Let's start with an arginine near the end of a helix. It is long and positively charged, and right after it a glycine and a histidine lead the chain out into a loop. It belongs to our target, an acylphosphatase from Planctomycetota, a member of a family of small enzymes that hydrolyze acyl phosphates.

Target sequence: MGESVFHPFATRQAQPYAGSDMERRQVTFQGSVQGVGFRATARTIARGHPVTGWVRNQPDRSVLLEVQGEKSAVDAYLADLRTEMGRLVRAEHAIPSRIDPDEAGFEIRY

That arginine is Arg47, followed by Gly48 and His49. Around it lie Arg43 on the same helix, a second helix carrying Ser72, Ala76, Asp80 and Glu84, and, further out, Asp21 in a loop and Glu70 on a strand. So the site mixes both charges with small, tight patches.

The binder is an antibody Fv, with a heavy chain, HC, and a light chain, LC. Residues are numbered straight along each chain, not by an antibody scheme.

Starting design, HC then LC: VH: QVQLQQSGPELVRPGASVKMSCKASGYTFTSYYMHWVKQRPGQALEWIGMINPYNGEETLNQKFRGKATLNVDKSSNTAYMQLSSLTSEDSAVYYCARLFILSDYWGQGTTLTVSS VL: DIQMTQSPASLSASVGETVTITCRASENDDIVVTWYQQKQGKSPQLLVYNTDKLEEGVPSRFSGSGSGTQFSLKINSLQPEDFGGYFCQHSDGLTTTFGGGTKLEVK

Here is the predicted structure of the unmutated complex.
């Protein structure tokens, strides 16, 4: 109640709801995906969807991404990312992940 | 094909309220934010706010808090904006838009005239 | 609140000329700029996204550039269809701000 209701953006923007429709996916992208603007593109595309999450380069040269939201929003987000960056991706692996109810926005992690 | 069809022009008196609509088709309505934008004649675009169409949560430009209220009806793929306490400064064209960097889609605009 | 200051507000040019329109952000906060064209009486149309990426179907005579707080839209070799309004826009995923606009008119 208090924190989420009284924050100008946290209560009105992308606050995860503890409902059965929310999901989170952890996605690993393999291929020629580092040093090509993948993380910046992933963040920019996220701005158009009601999703939250983050994206990070991994030491094994893959890109790790977590995204949460309603299933159709997560599906649409990932579809748009594939449209823009899919030529660079050789493999994409997704697994379920735990909802972060306090997450806001979509960020690049290092 | 994505289309955003807005309701027709409105002529209202000062102090009244108006509600305009934006019906979306050609995409999954709940998957993208819906934005509202104001443009007075010959002037810049002003962002009013956006709404998450799945849960109805709005994010408003501070300038429009208390002026604009955003809603959706998921069953009809329709977004709504209500403007209250109208003055002549509210006379403008109002757009709904799916502002997404790869595929912007704009409604045709709803003209609001507030006549004193 | 990040403000986008767009200049010039009005610009007269001839077909074949090269013009540059600029936007300045009030703060350097990971600014990414979108550019729109708007013909009179019409909805805005996307030209450049992510600061320097051309939208599909936009002629290569358009280009976007910039970083930090300074951003530009350049139009090489103006064509008759290029006259109209131009706006920059920034969004951080929470709020969206438009520049004041530039009216590009035939001389």
């Amino acid at each position: 109640m208090g924190e989420s209701v009284f924050h100008p953006f946290a209560t009105r923007q992308a606050q995860p709801y503890a409902g059965s429709d929310m999901e989170r996916r952890q996605v690993t992208f393999q291929g020629s995906v580092q040093g090509v603007g993948f993380r910046a593109t992933a963040r920019t595309i996220a701005r158009g969807h009601p999703v939250t999450g983050w994206v990070r380069n991994q030491p094994d040269r893959s890109v790790l991404l977590e995204v949460q939201g309603e299933k159709s929003a997560v599906d649409a987000y990932l579809a748009d990312l594939r449209t823009e960056m899919g030529r660079l991706v050789r493999a994409e692996h997704a697994i379920p992940s735990r909802i972060d109810p306090d997450e806001a926005g979509f960020e690049i992690r290092y | 094909q994505v289309q955003l069809q807005q309701s027709g022009p409105e002529l209202v008196r000062p102090g009244a309220s108006v509600k305009m609509s934006c019906k979306a088709s050609g995409y999954t309505f709940t998957s993208y934010y819906m934005h509202w934008v104001k443009q007075r004649p010959g002037q810049a675009l002003e962002w009013i706010g956006m709404i998450n169409p799945y849960n109805g949560e709005e994010t408003l430009n501070q300038k429009f808090r208390g002026k604009a209220t955003l809603n959706v009806d998921k069953s009809s793929n329709t977004a709504y904006m209500q403007l209250s306490s109208l003055t002549s400064e509210d006379s403008a064209v109002y757009y709904c838009a799916r502002l997404f960097i790869l595929s912007d889609y704009w409604g045709q605009g709803t003209t609001l005239t507030v006549s004193s | 609140d990040i403000q986008m200051t767009q200049s010039p507000a009005s610009l007269s040019a001839s077909v074949g000329e090269t013009v540059t329109i600029t936007c300045r952000a009030s703060e350097n906060d990971d600014i990414v700029v979108t550019w729109y064209q708007q013909k009179q009486g019409k909805s805005p149309q996307l030209l450049v996204y992510n600061t320097d990426k051309l939208e599909e179907g936009v002629p290569s005579r358009f280009s976007g550039s910039g970083s930090g707080t300074q951003f530009s839209l350049k139009i090489n070799s103006l064509q008759p269809e290029d006259f109209g309004g131009y706006f920059c826009q920034h969004s951080d995923g929470l709020t969206t701000t438009f520049g004041g606009g530039t009216k590009l008119e035939v001389k």

Everything here is computed, structures and outcomes alike: nobody has made or tested any of these binders. Each round tries a swap on the incumbent, the best design so far, and the starting design is the first incumbent.

## Round 1: HC Leu102Arg

Bottom line on HC Leu102Arg: improved binding, by prediction. Position 102 is in CDR-H3. The leucine rests against the target's Ile45 and Glu84. The arginine stays beside Glu84 and adds a salt bridge to it, probably the main benefit, since a positive charge now meets a negative one. The pose also shifts: HC His35, Leu99 and Phe100 gain contacts with the target's Arg47, while HC Thr30 loses its hydrogen bond to Ser72. Arg102 stays in the incumbent.

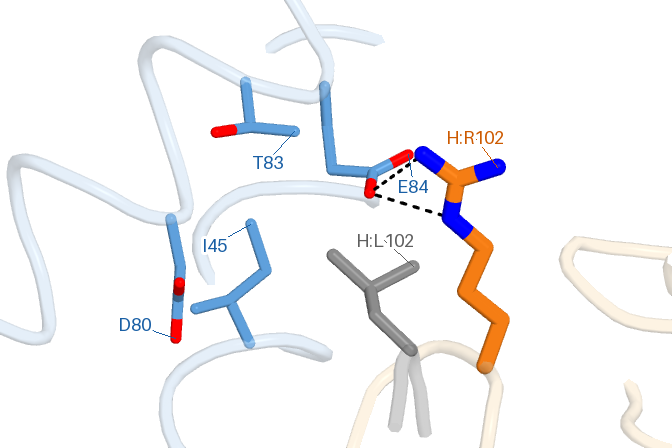
HC Leu102Arg, with the old side chain in gray, the new one in orange and the target's Ile45, Asp80, Thr83 and Glu84 in blue. Each close-up shows one of several predicted models, with close polar atoms joined by dashes; the text counts only contacts that most of the models share.

## Round 2: HC Ser31Ala + LC Val32Ser

Computed HC Ser31Ala + LC Val32Ser vs. the incumbent; predicted outcome positive for binding. HC 31 is in CDR-H1, and its backbone hydrogen bond to the target's His49 survives the swap. LC 32 is in CDR-L1, where valine sits against Ala40 and serine makes only loose contact with Thr44 and Arg47. Elsewhere, HC Thr30 regains its bond to Ser72 and LC Asp30 forms a salt bridge with Arg43, though HC His35 and Leu99 let go of Arg47. A charge pair with Arg43 may help, but the two swaps arrive together and neither can claim the gain. Both are carried forward.

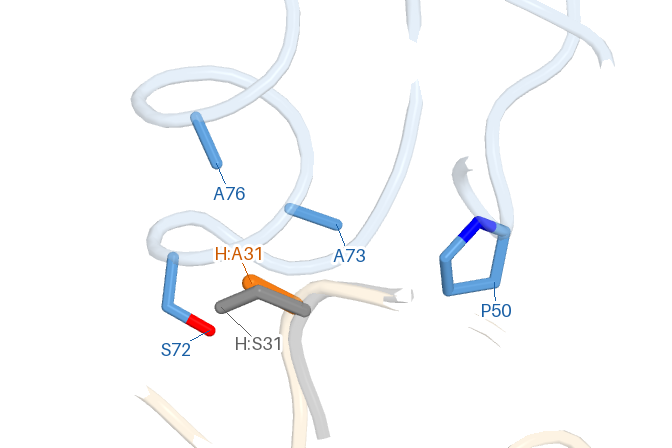
HC Ser31Ala beside the target's Pro50, Ser72, Ala73 and Ala76.

## Round 3: HC Thr30Met + HC Tyr32Met

Variant HC Thr30Met + HC Tyr32Met, scored against the target: a large predicted loss in affinity. Both positions are in CDR-H1. In the incumbent, Thr30 hydrogen-bonds to the target's Ser72, and Tyr32 bonds to Asp80 while resting against His49 and Ala76. Met30 keeps only a loose touch on Pro50 and Ser72, and Met32 settles on Gly48 and His49. The likely reason is polarity: methionine's side chain replaces neither hydrogen bond. We can't divide the blame between the two, and the incumbent stands.

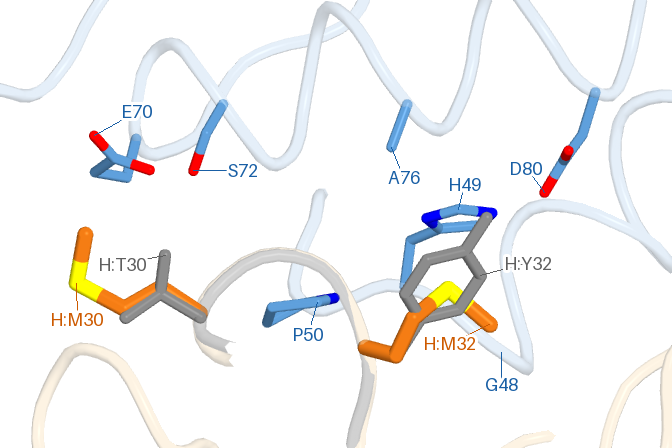
HC Tyr32Met + Thr30Met among the target's Gly48, His49, Pro50, Glu70, Ser72, Ala76 and Asp80.

## Round 4: LC Ser91Asp

In terms of binding the target, LC Ser91Asp is predicted to make the binder inferior to the incumbent. Position 91 is in CDR-L3, where the serine's backbone hydrogen-bonds to the target's Arg47. The aspartate keeps that bond and adds side-chain contact with the same arginine. A negative charge next to a positive one sounds promising, yet no salt bridge appears in the model. The contacts don't explain the loss, so let's leave it open. Ser91 stays.

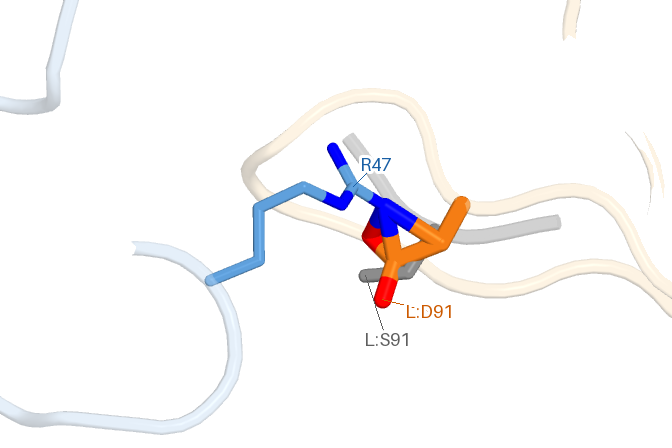
LC Ser91Asp next to the target's Arg47.

## Round 5: HC Ala31Met

Bottom line on HC Ala31Met: much poorer binding is predicted. This is the CDR-H1 position that became alanine in round 2. Alanine's backbone bonds to the target's His49; methionine loses that bond and leans on Ser72 instead. The pose shifts, and HC Tyr32 gives up both Ala76 and Asp80. New contacts to Arg47 from HC His35, Leu99 and Phe100 don't rescue the prediction. Size is the plausible culprit: methionine is far bulkier than alanine. Ala31 stays.

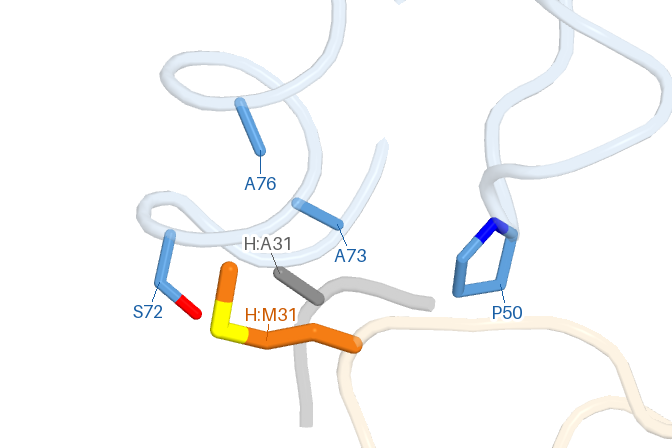
HC Ala31Met near the target's Pro50, Ser72, Ala73 and Ala76.

## Round 6: HC Ala31Met + HC Tyr32His

Computed HC Ala31Met + HC Tyr32His vs. the incumbent; predicted outcome strongly negative for binding. Met31 again trades the bond to His49 for contact with Ser72. At 32, histidine hydrogen-bonds to the backbone of the target's Gly48, but tyrosine's contacts with His49, Ala76 and Asp80 are gone. The light chain suffers too: Asp30 loses its salt bridge with Arg43, and Ser91 its bond to Arg47. Met31 alone already does badly, so its bulk probably contributes here; what His32 adds can't be separated. The incumbent is unchanged.

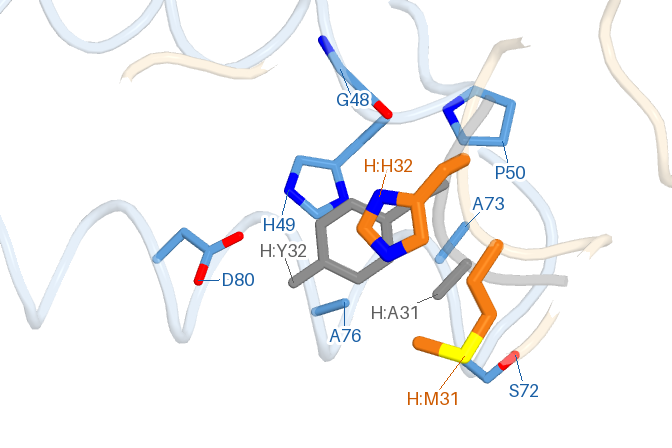
HC Ala31Met + Tyr32His, with the target's Gly48, His49, Pro50, Ser72, Ala73, Ala76 and Asp80.

## Round 7: HC Phe100Gln + LC Glu55Gly

Variant HC Phe100Gln + LC Glu55Gly, scored against the target: a predicted gain in affinity. HC 100 is in CDR-H3. The phenylalanine has only loose contact with the target's Arg47 and Gly48. The glutamine hydrogen-bonds to Asp80, and its backbone bonds to Arg47. As the pose shifts, HC His35 and Leu99 return to Arg47, while Tyr32 loses Asp80 and Thr30 loses Ser72. A polar side chain plausibly suits the acidic Asp80 better than a greasy one. LC 55, in CDR-L2, has no steady target contact before or after, but the swaps aren't tested apart. Both join the incumbent.

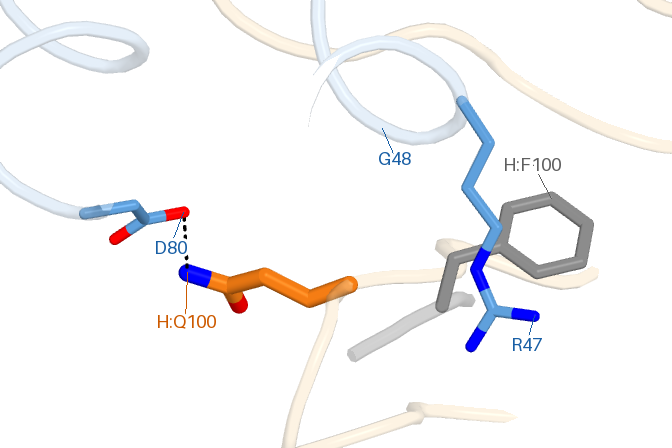
HC Phe100Gln beside the target's Arg47, Gly48 and Asp80.

## Round 8: HC Tyr54Trp

In terms of binding the target, HC Tyr54Trp is predicted to make the binder on par with the incumbent. In CDR-H2, Tyr54 hydrogen-bonds to the target's Asp21 and lies against Asp21 and Glu70. Tryptophan loses the bond but keeps both neighbors and adds Met22. Perhaps the extra aromatic surface makes up for the missing bond. Tyr54 stays.

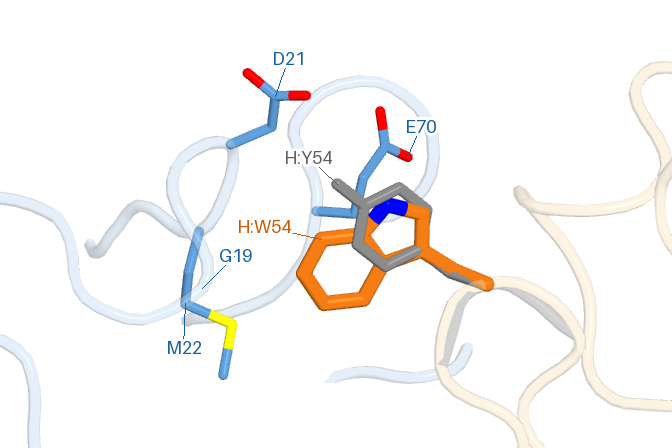
HC Tyr54Trp near the target's Gly19, Asp21, Met22 and Glu70.

## Round 9: HC Thr30Val + LC Asp92Thr

Bottom line on HC Thr30Val + LC Asp92Thr: binding unaffected, as far as the model can tell. In the current pose HC Thr30 no longer bonds to Ser72; it only skims Pro50, Glu70, Ser72 and Ala73, and valine does the same. In CDR-L3, LC Asp92 has light contact with Arg43 and Phe106, and threonine keeps just the Arg43 part. With so little contact at stake, a flat result is unsurprising. Neither swap is kept.

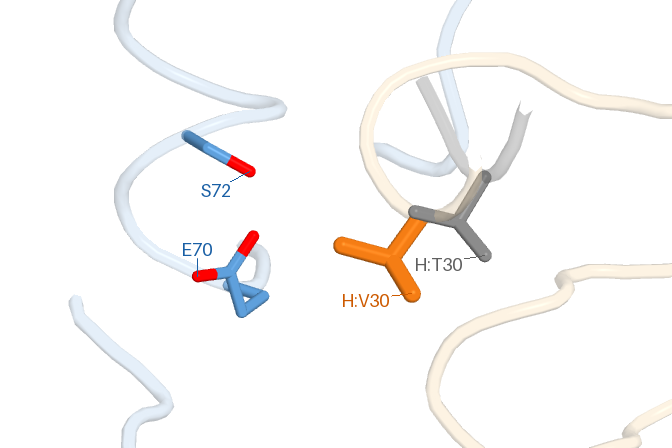
HC Thr30Val by the target's Glu70 and Ser72.

## Round 10: HC Arg102Leu + LC Ser32Ile

Computed HC Arg102Leu + LC Ser32Ile vs. the incumbent; predicted outcome negative for binding. The first swap undoes round 1: leucine still touches the target's Glu84, but the salt bridge is gone. In CDR-L1, isoleucine gains contact with Ala40 and Thr41, where serine only grazed Thr44. LC Tyr36 also loses its hydrogen bond to Arg47. Losing the charge pair with Glu84 is a likely cause, though LC Ile32 may share the blame. Arg102 and Ser32 stay.

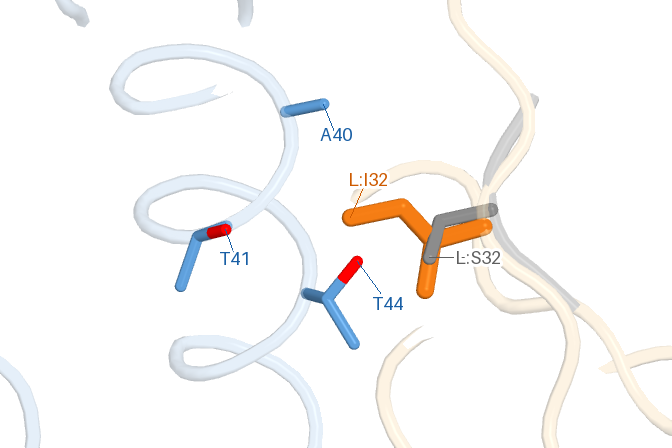
LC Ser32Ile facing the target's Ala40, Thr41 and Thr44.

## Round 11: LC Asp30Tyr + LC Leu94Gln

Variant LC Asp30Tyr + LC Leu94Gln, scored against the target: no predicted change in affinity. In CDR-L1, Asp30 now reaches the target's Arg43 through its backbone, touches Ile108 and hydrogen-bonds to Tyr110. Tyrosine keeps the backbone bond, gives up the one to Tyr110, and spreads over Arg39, Ile108 and Tyr110. In CDR-L3, residue 94 sits against Gly105 either way. Broader aromatic contact may offset the lost bond. The incumbent holds.

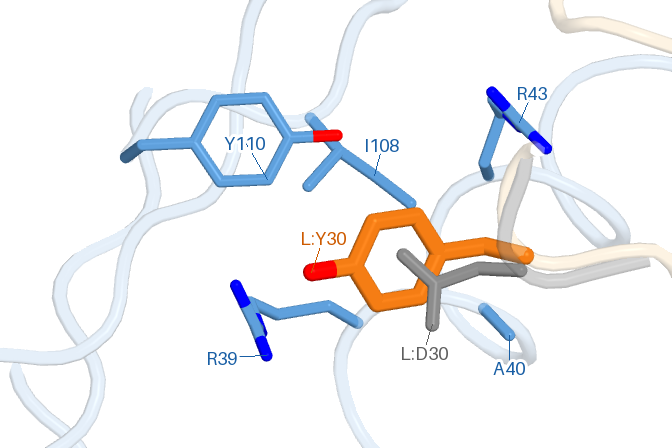
LC Asp30Tyr, the old binder laid onto the new pose, with the target's Arg39, Ala40, Arg43, Ile108 and Tyr110.

## Round 12: HC Tyr33Phe

In terms of binding the target, HC Tyr33Phe is predicted to leave the binder on par with the incumbent. This CDR-H1 residue pairs backbone to backbone with the target's Gly48 and nestles against Gly48, His49 and Pro50. Phenylalanine does exactly the same. The swap removes only a hydroxyl, which has no listed role, so the aromatic ring and the backbone seem to be enough. Tyr33 stays.

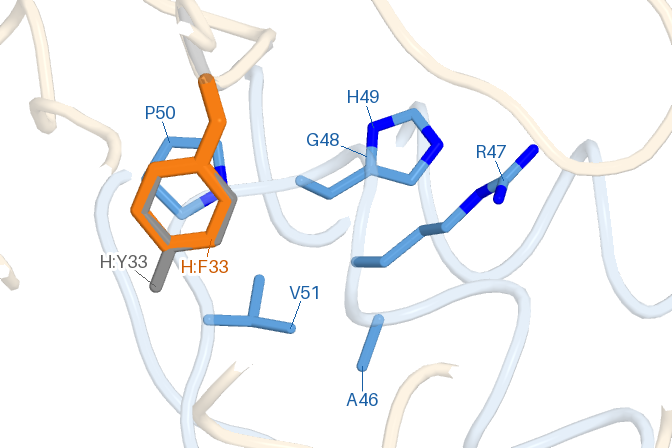
HC Tyr33Phe against the target's Ala46, Arg47, Gly48, His49, Pro50 and Val51.

## Round 13: HC Tyr33Lys + LC Asp30Tyr

Bottom line on HC Tyr33Lys + LC Asp30Tyr: poorer binding is predicted. Lys33 keeps every contact the tyrosine had and even adds a hydrogen bond to the backbone of the target's Ala46. LC Tyr30 covers Arg39, Ile108 and Tyr110 much as in round 11, now with a hydrogen bond to Arg39. Since Tyr30 was neutral there alongside another swap, suspicion falls on the lysine, whose positive charge sits in a neighborhood that includes Arg47. That is a suspicion, not a proof. Both swaps are dropped.

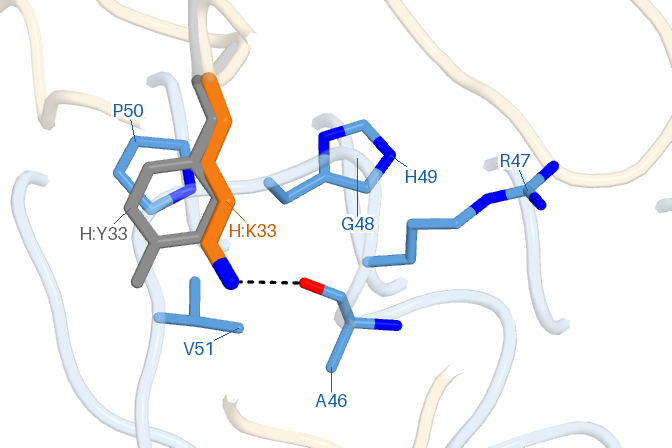
HC Tyr33Lys with the target's Ala46, Arg47, Gly48, His49, Pro50 and Val51.

## Round 14: HC Tyr54Ile + LC Asp92Ile

Computed HC Tyr54Ile + LC Asp92Ile vs. the incumbent; predicted outcome negative for binding. Ile54 leaves the target's Asp21 altogether and sits against Tyr17, Pro50 and Glu70. LC Ile92 makes only slight contact with Arg47. HC Tyr32 recovers Ala76 and Asp80, but His35 and Leu99 lose Arg47, and Asn52 loses Pro50. Isoleucine has neither an aromatic ring nor a polar group to offer Asp21, which may matter, though LC 92 changed too. Tyr54 and Asp92 stay.

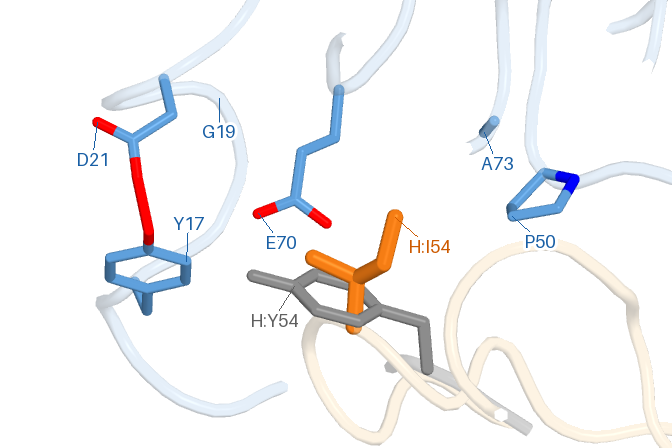
HC Tyr54Ile near the target's Tyr17, Gly19, Asp21, Pro50, Glu70 and Ala73.

## Round 15: HC Gln100Asp + HC Arg102Tyr

Variant HC Gln100Asp + HC Arg102Tyr, scored against the target: a large predicted loss in affinity. Asp100 keeps its backbone bond to the target's Arg47 but loses Asp80. Tyr102 gives up the salt bridge with Glu84; it hydrogen-bonds to the backbone of Asp80 and touches Thr83 and Glu84. New light-chain bonds, from Thr34 to Arg47 and Tyr49 to Glu84, don't compensate. Charge is the natural suspect: a negative group arrives near Asp80 as a positive one leaves Glu84. The shares can't be split, and the incumbent survives.

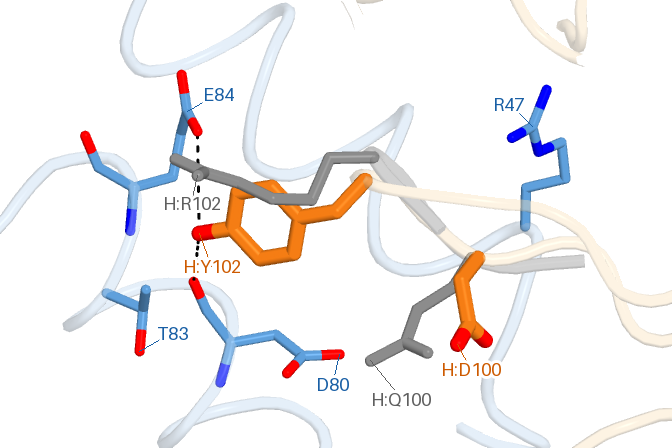
HC Arg102Tyr + Gln100Asp around the target's Arg47, Asp80, Thr83 and Glu84.

## Round 16: LC Thr34Ile

In terms of binding the target, LC Thr34Ile presumably makes the binder on par with the incumbent. In CDR-L1, threonine only brushes the target's Arg47; isoleucine brushes Arg47 and Thr44. LC Tyr49 picks up a hydrogen bond to Glu84, with no visible payoff. The position's light contact probably explains its tolerance. Thr34 stays.

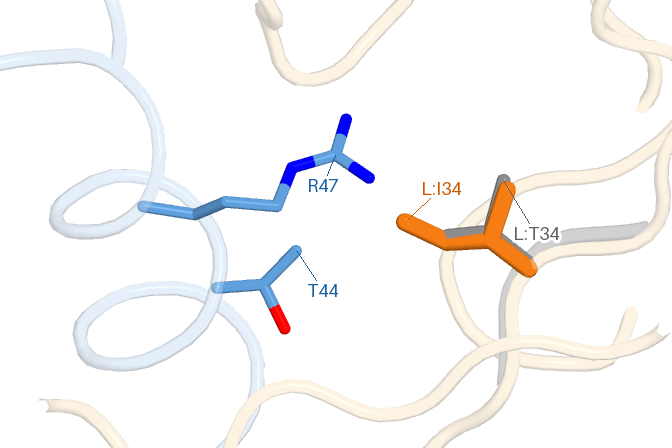
LC Thr34Ile, the old binder laid onto the new pose, with the target's Thr44 and Arg47.

## Where we end up

The overall best is the design from round 7. It carries HC Ser31Ala, Phe100Gln and Leu102Arg, with LC Val32Ser and Glu55Gly, and is predicted to bind far better than the start.

Final design, HC then LC: VH: QVQLQQSGPELVRPGASVKMSCKASGYTFTAYYMHWVKQRPGQALEWIGMINPYNGEETLNQKFRGKATLNVDKSSNTAYMQLSSLTSEDSAVYYCARLQIRSDYWGQGTTLTVSS VL: DIQMTQSPASLSASVGETVTITCRASENDDISVTWYQQKQGKSPQLLVYNTDKLGEGVPSRFSGSGSGTQFSLKINSLQPEDFGGYFCQHSDGLTTTFGGGTKLEVK

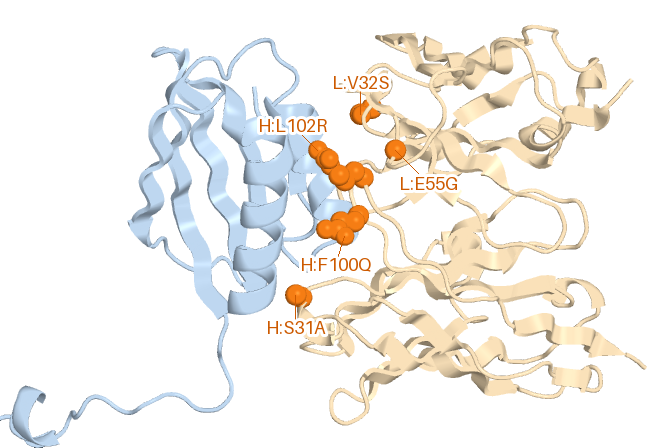
The whole final complex, target in pale blue and binder in pale orange, with the side chains that differ from the start as orange spheres.

## What this target wants

The predictions favor a CDR-H3 that answers the acidic helix: a positive residue at HC 102 for Glu84, and a neutral polar one at HC 100 for Asp80. Avoid a negative charge at 100, with the caveat that it was only tried alongside the loss of Arg102.

In CDR-H1, keep HC 31 small; methionine does badly there both times. Keep HC 33 aromatic, since phenylalanine matches tyrosine while lysine looks doubtful. At HC 32 tyrosine is the safe choice, though its replacements never came alone. In CDR-H2, HC 54 accepts tyrosine or tryptophan near Asp21 and Glu70, and isoleucine is suspect.

Arg47 is the hub, held in the final model by HC Asp104, His35 and Leu99 and by LC Tyr36 and Gln89. More negative charge isn't automatically better there, as LC Ser91Asp shows. LC 30 seems to tolerate aspartate or tyrosine, and LC 34 threonine or isoleucine. So the predictions favor matching charge on the acidic helix, staying small at HC 31, and spending less effort where contact is slight.